A phenylalanine near the start of a helix offered its aromatic ring at one end of the binding site on the target, the archaeal 23S rRNA (pseudouridine(1915)-N(3))-methyltransferase RlmH. Variants of a 73-residue minibinder were compared against this surface. All structures and binding effects described here were model predictions, and experiments might show something different.

Target sequence: MMIRIFAIGKVRQSFVRSGMDEYLKRLTKYAKVEYKEVNSFGKLKGFVIALDENGKNFTSEKFASFIKKNTMDNKDVTFVIGEAEGLPKDVVKNADAVISLSSMTFPTQLVRLVFLEQLYRAFTIVKGEKYHK

Starting binder, the first running best: SDFDVAMELLEGFARMPNVPDDLIRMFIEEQLKDEREGLVTREQVEEALRYAREQLGAEKIERLLAEAKRALQ

Predicted structure:
Amino acid sequence: MMIRIFAIGKVRQSFVRSGMDEYLKRLTKYAKVEYKEVNSFGKLKGFVIALDENGKNFTSEKFASFIKKNTMDNKDVTFVIGEAEGLPKDVVKNADAVISLSSMTFPTQLVRLVFLEQLYRAFTIVKGEKYHK
Amino acid sequence: SDFDVAMELLEGFARMPNVPDDLIRMFIEEQLKDEREGLVTREQVEEALRYAREQLGAEKIERLLAEAKRALQ
Repeated sequence: MMIRIFAIGKVRQSFVRSGMDEYLKRLTKYAKVEYKEVNSFGKLKGFVIALDENGKNFTSEKFASFIKKNTMDNKDVTFVIGEAEGLPKDVVKNADAVISLSSMTFPTQLVRLVFLEQLYRAFTIVKGEKYHK
Repeated sequence: SDFDVAMELLEGFARMPNVPDDLIRMFIEEQLKDEREGLVTREQVEEALRYAREQLGAEKIERLLAEAKRALQ
């Protein structure tokens, strides 16, 4: 099981970087994880999930169900995250799924940290672990 | 400044409907480390904590602050 996470732009705040590193580490309990900060996307592999403000919004329980389904059906899952201006339209159009973390606005510098926390939470729900309670 | 960045992040937490305790504790740990390293003043950390208590809940913040302090020992 491989999870790839490609994000446009670099995280500059030390708190955000430290928090992301912690959740990336925790995620390795569930999958092989590749995280990269890129200037643009190349050819994307596997089941591609785009994070976009206009995508489907989930509760944590519904997101866990979504993750369970897609990790059962696919050996490779690739998440793509844009900057404040969002993802290129062709990336969103060609994605296999388009999701949103929240309908509420929050600072762009927190998006990746919040995403990684929510992804970890989803795996704890799938596995019935204490974190979600 | 490091304090300005910290307050911006904290305001972001306040806008989230259900910010995880884990994220708040990690934030507090970073502020305590920054104080130890002289990147922010004690007064600035106390101002951030005051805002956090008001916006995120005083009992929660006191518990997470205690946890953060233990983690840094």

## Design 1: D2E and E30H

Binder Asp2, in helix 1, had no steady target contact, while Glu30, in helix 2, hydrogen-bonded to target Ser14 and lay against Phe15. The D2E/E30H variant was predicted to be a far stronger binder than the start and became the running best. His30 kept these contacts and also packed against Ser14, which Glu2 grazed. The imidazole ring may have fitted more closely, but neither mutation was tested alone.

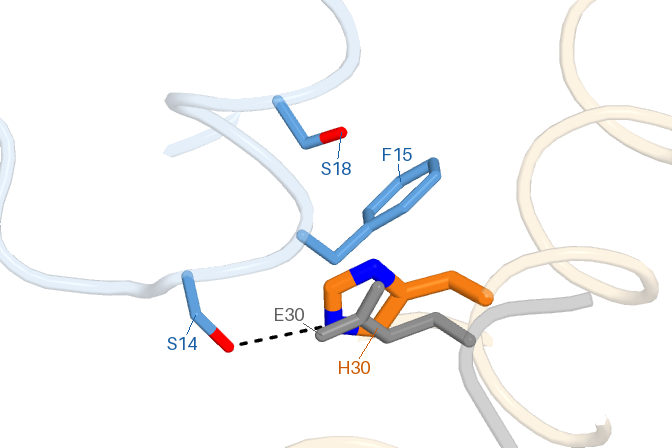
E30H beside target Ser14, Phe15 and Ser18, with the old side chain gray, the new one orange and target residues blue. Here and below, any dashes link polar atoms that lie close in one sampled model; some don't hold up in repeat predictions, and the text doesn't count them.

## Design 2: D21F and D22G

In helix 2, binder Asp21 touched target Lys133, while Asp22 formed a salt bridge with target Arg26 and hydrogen bonds with Tyr23 and Tyr131. In the model, D21F with D22G left the binder holding far less tightly, and the pair was dropped. No reliable bound structure emerged. Glycine may have both removed a polar anchor and loosened the helix.

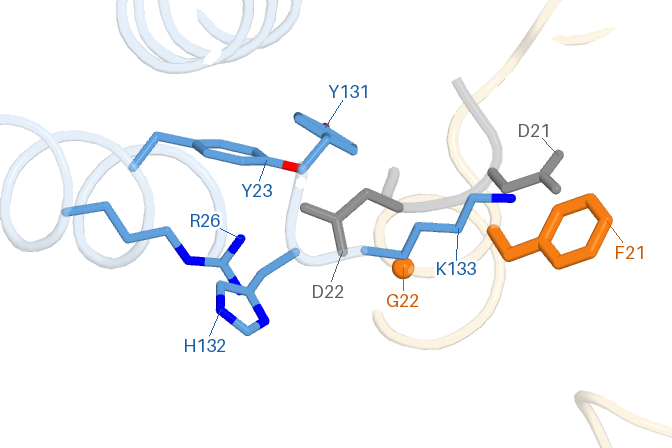
D22G and D21F near target Tyr23, Arg26, Tyr131 and Lys133.

## Design 3: D21W and F27I

These mutations replaced binder Asp21, beside target Lys133, and binder Phe27, which met target Phe15 from helix 2. The computed outcome was a complex of about unchanged stability, so the running best stood. Trp21 found no steady partner, and Ile27 still met Phe15. The binder shifted, gaining contacts with target Phe106 while losing others, including the hydrogen bond to Tyr23. Gains and losses perhaps cancelled.

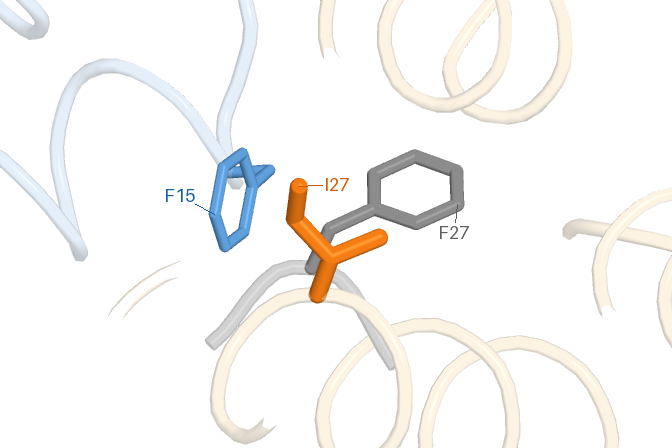
F27I beside target Phe15.

## Design 4: V5D and L9F

In helix 1, binder Val5 rested on target Gln13, and Leu9 on target Phe15, Gln109 and Leu110. The V5D/L9F variant was predicted to bind better and was carried forward. Asp5 added a hydrogen bond to Gln13, while Phe9 lay against Gln13, Phe15 and Val16. Either the polar bond or the rearranged packing could have supplied the gain.

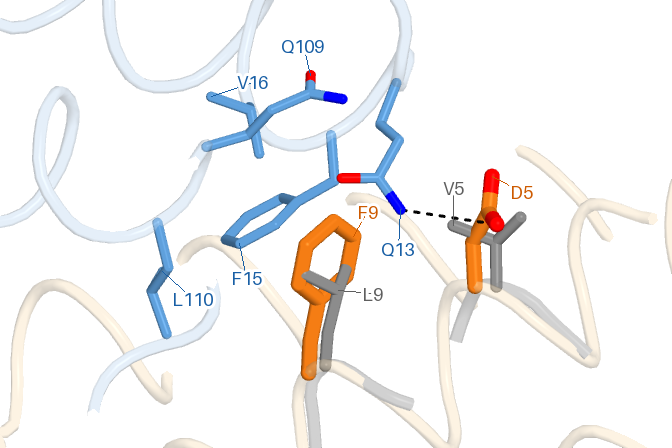
L9F and V5D among target Gln13, Phe15, Val16, Gln109 and Leu110.

## Design 5: D22K

D22K reversed the charge of the binder aspartate that engaged target Tyr23, Arg26 and Tyr131. The variant was modelled as a far weaker binder than the running best and was set aside. Lys22 touched Arg26 and Lys133, but the salt bridge and tyrosine hydrogen bonds were gone. Repulsion from Arg26 probably compounded that loss.

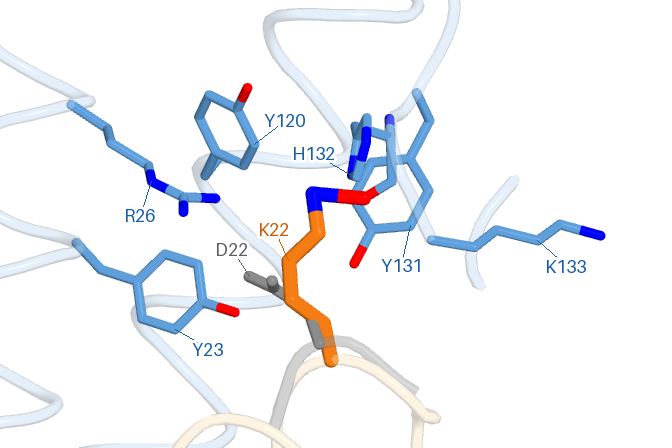
D22K near target Tyr23, Arg26, Tyr131 and Lys133.

## Design 6: F27L and H30I

Binder Phe27 and His30 both leaned on target Phe15, and His30 also hydrogen-bonded to Ser14. F27L with H30I was expected to leave the binder less tightly attached, and was not kept. Both new side chains reached Phe15, but position 30 lost its bond to Ser14, and binder Asp5 parted from target Gln13. Nonpolar contact apparently could not replace these interactions, although the share of each mutation remained unknown.

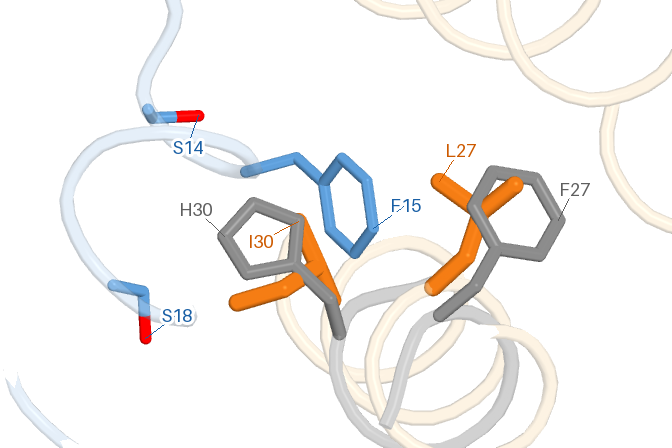
H30I and F27L beside target Ser14, Phe15 and Ser18.

## Design 7: F9T

F9T removed the binder ring that lay against target Gln13, Phe15 and Val16. The predicted outcome was a more stable complex, and this design became the running best. Thr9 still touched Phe15 and hydrogen-bonded to Gln13, while binder Asp5 lost its own bond to that residue. A small side chain with both a methyl and a hydroxyl seemed to suit this partly polar spot better than aromatic bulk.

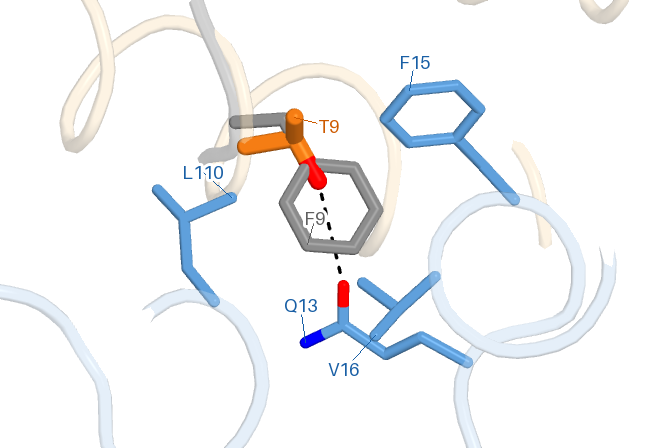
F9T among target Gln13, Phe15, Val16 and Leu110.

## Design 8: E2R

E2R reversed the charge of binder Glu2, which by then hydrogen-bonded to target Ser14. The variant was computed to bind about as well and was not adopted. Arg2 also bonded to Ser14. A serine hydroxyl can donate or accept a hydrogen bond, which may explain the indifference to charge.

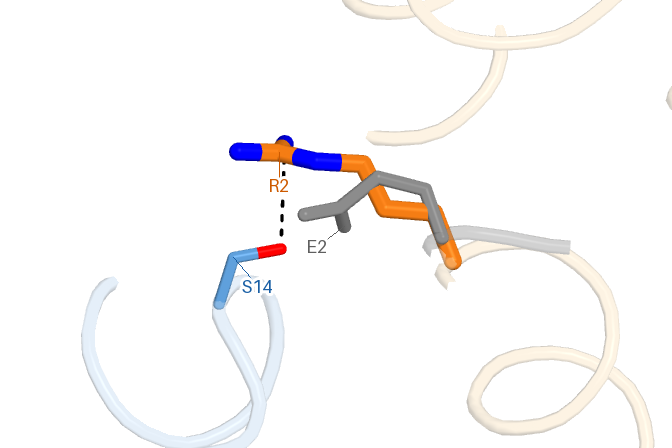
E2R beside target Ser14.

## Design 9: M16K and P17N

In the binder's loop, Met16 nestled against target Phe106 and Val114, and Pro17 just brushed Ser102. The M16K/P17N variant was a weaker predicted binder than the running best and was discarded. Lys16 kept Phe106 and hydrogen-bonded to Ser102 but lost Val114, while Asn17 made no lasting contact. Reduced hydrophobic packing, or a looser loop without proline, may have been responsible.

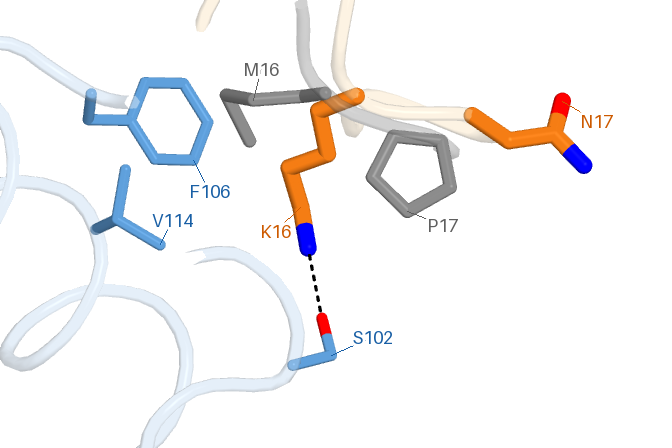
M16K and P17N near target Ser102, Phe106 and Val114.

## Design 10: F13W and D22S

Binder Phe13, in helix 1, touched target Phe15 and Leu110, while Asp22 held target Tyr23, Arg26 and Tyr131. By prediction, F13W with D22S left the binder far less tightly bound, and neither was retained. Trp13 kept the same partners. Ser22 hydrogen-bonded to target Glu117 and Tyr131 but could form no salt bridge. That was the likelier cause, though a cost from the larger ring could not be excluded.

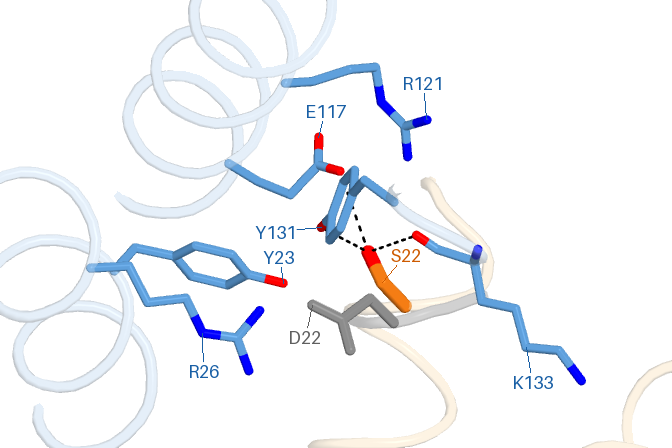
D22S among target Tyr23, Arg26, Glu117 and Tyr131.

## Design 11: M26K

M26K put a charge into helix 2 where binder Met26 lay across target Gly19, Glu22 and Tyr23. The modelled outcome was a greatly destabilized complex, and methionine stayed. Lys26 gained a salt bridge with Glu22, but lost Gly19 and sat close to target Arg26. Repulsion and the cost of partly burying a charge probably outweighed the new ion pair.

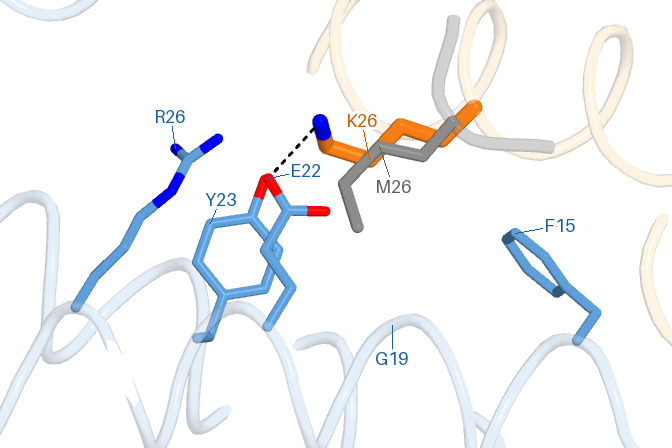
M26K near target Gly19, Glu22, Tyr23 and Arg26.

## Design 12: D22E

D22E lengthened the binder's acidic side chain facing target Tyr23, Arg26 and Tyr131. The variant was predicted to bind about as well, leaving the running best in place. Binder Glu22 kept the salt bridge and still touched Tyr131, but hydrogen-bonded to neither tyrosine. This suggested that the negative charge mattered more than those bonds.

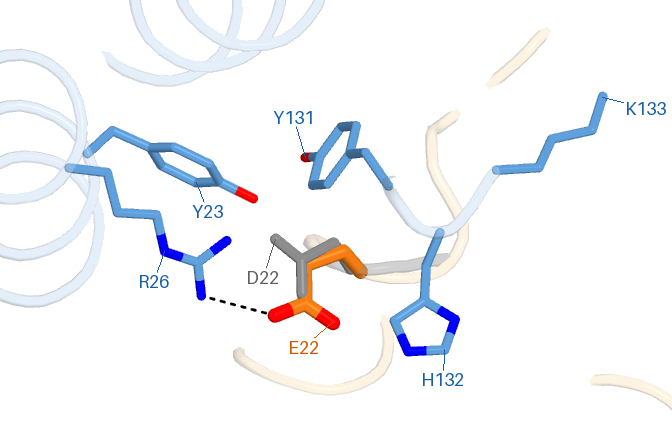
D22E beside target Tyr23, Arg26 and Tyr131.

## Design 13: D22I and H30I

Isoleucine replaced both binder Asp22, the partner of target Arg26, and binder His30, which hydrogen-bonded to target Ser14 and the Phe15 backbone. This variant was computed to be a far weaker binder than the running best and was rejected. Ile22 touched target Glu117, Tyr131 and Lys133, and Ile30 touched Phe15. Helix 2 had lost polar attachments at both positions, a plausible reason for the large decline.

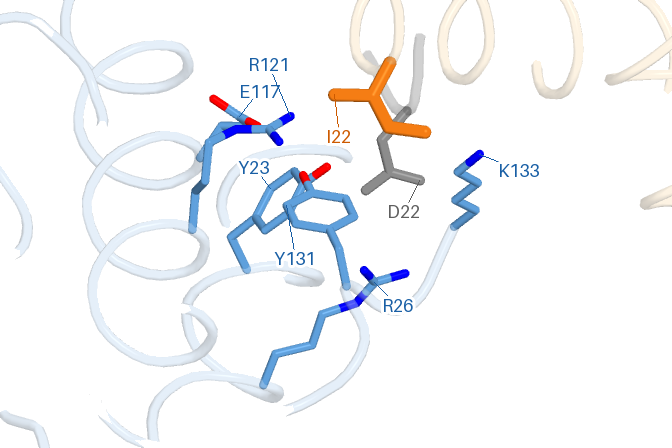
D22I among target Arg26, Glu117, Tyr131 and Lys133.

## Design 14: M16A

M16A shortened the binder loop residue that spanned target Phe106 and Val114. In the prediction it left the binder holding less tightly, so Met16 remained. Ala16 reached only Phe106. Lysine had lost Val114 too, suggesting that this position needed a long nonpolar side chain.

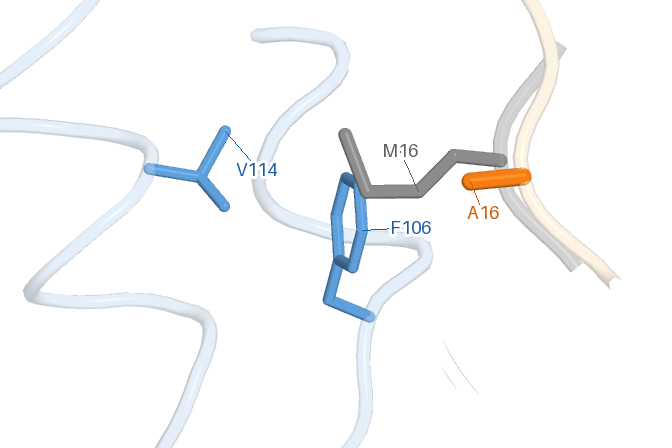
M16A beside target Phe106 and Val114.

## Design 15: T9K and L23K

Binder Thr9 bonded to target Gln13 and touched Phe15, while Leu23, in helix 2, sat against target Tyr23, Leu113 and Glu117. The predicted outcome of T9K with L23K was a much less stable complex, and the pair was dropped. The binder could not be placed reliably, so no new contacts could be read. Burying lysine in place of Leu23 was a plausible penalty, but T9K may also have contributed.

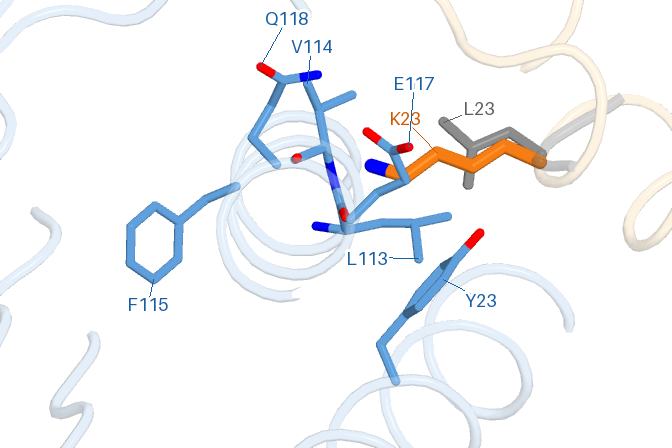
L23K, laid onto the earlier design's pose, near target Tyr23, Leu113, Val114 and Glu117.

## Design 16: D5P and F27L

Binder Asp5 rested on target Gln13, and Phe27 on target Phe15. The D5P/F27L variant was modelled to bind far worse and was not kept. Pro5 scarcely reached Gln13, Leu27 still met Phe15, and binder Glu2 lost its bond to target Ser14. Proline may have distorted helix 1, although F27L was never tested alone.

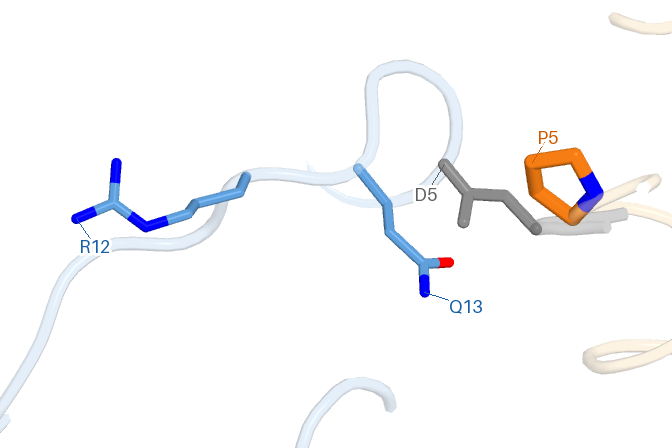
D5P beside target Arg12 and Gln13.

## The resulting interface

The best overall was design 7, which differed from the start by D2E, V5D, L9T and E30H. It was predicted to bind far better than the start, with a confidently modelled interface.

Final binder: SEFDDAMETLEGFARMPNVPDDLIRMFIEHQLKDEREGLVTREQVEEALRYAREQLGAEKIERLLAEAKRALQ

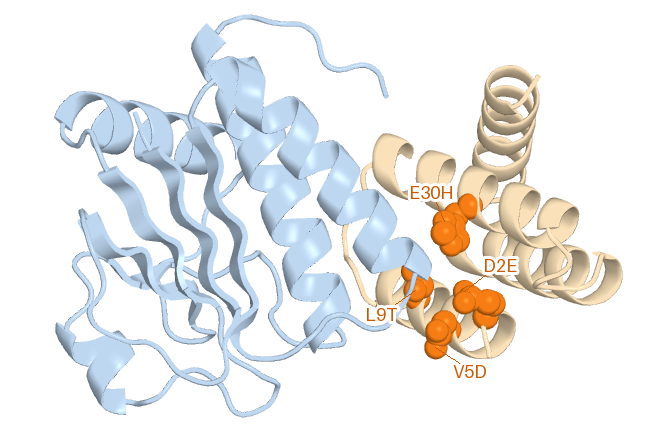
The final complex, with the target pale blue, the binder pale orange and side chains that differ from the start as orange spheres.

The predictions favored a nonpolar binder face bordered by polar anchors. Binder Phe13 and Phe27 covered target Phe15, although isoleucine at 27 was tolerated in one paired design. Binder Met16 reached target Phe106 and Val114, and binder Leu23 and Met26 lay against target Tyr23. The clearest polar preference was an acid, aspartate or glutamate, at binder position 22 opposite target Arg26. Around target Gln13 and Ser14, the favored designs combined packing with hydrogen bonding through binder Thr9 and His30, while position 2 accepted either charge.

The predictions argued against positive charge at binder positions 22 and 26, and against shortening Met16. Less certainly, since the evidence came from paired mutations, they also disfavored a neutral residue at 22, lysine at 23, isoleucine at 30 and proline within helix 1.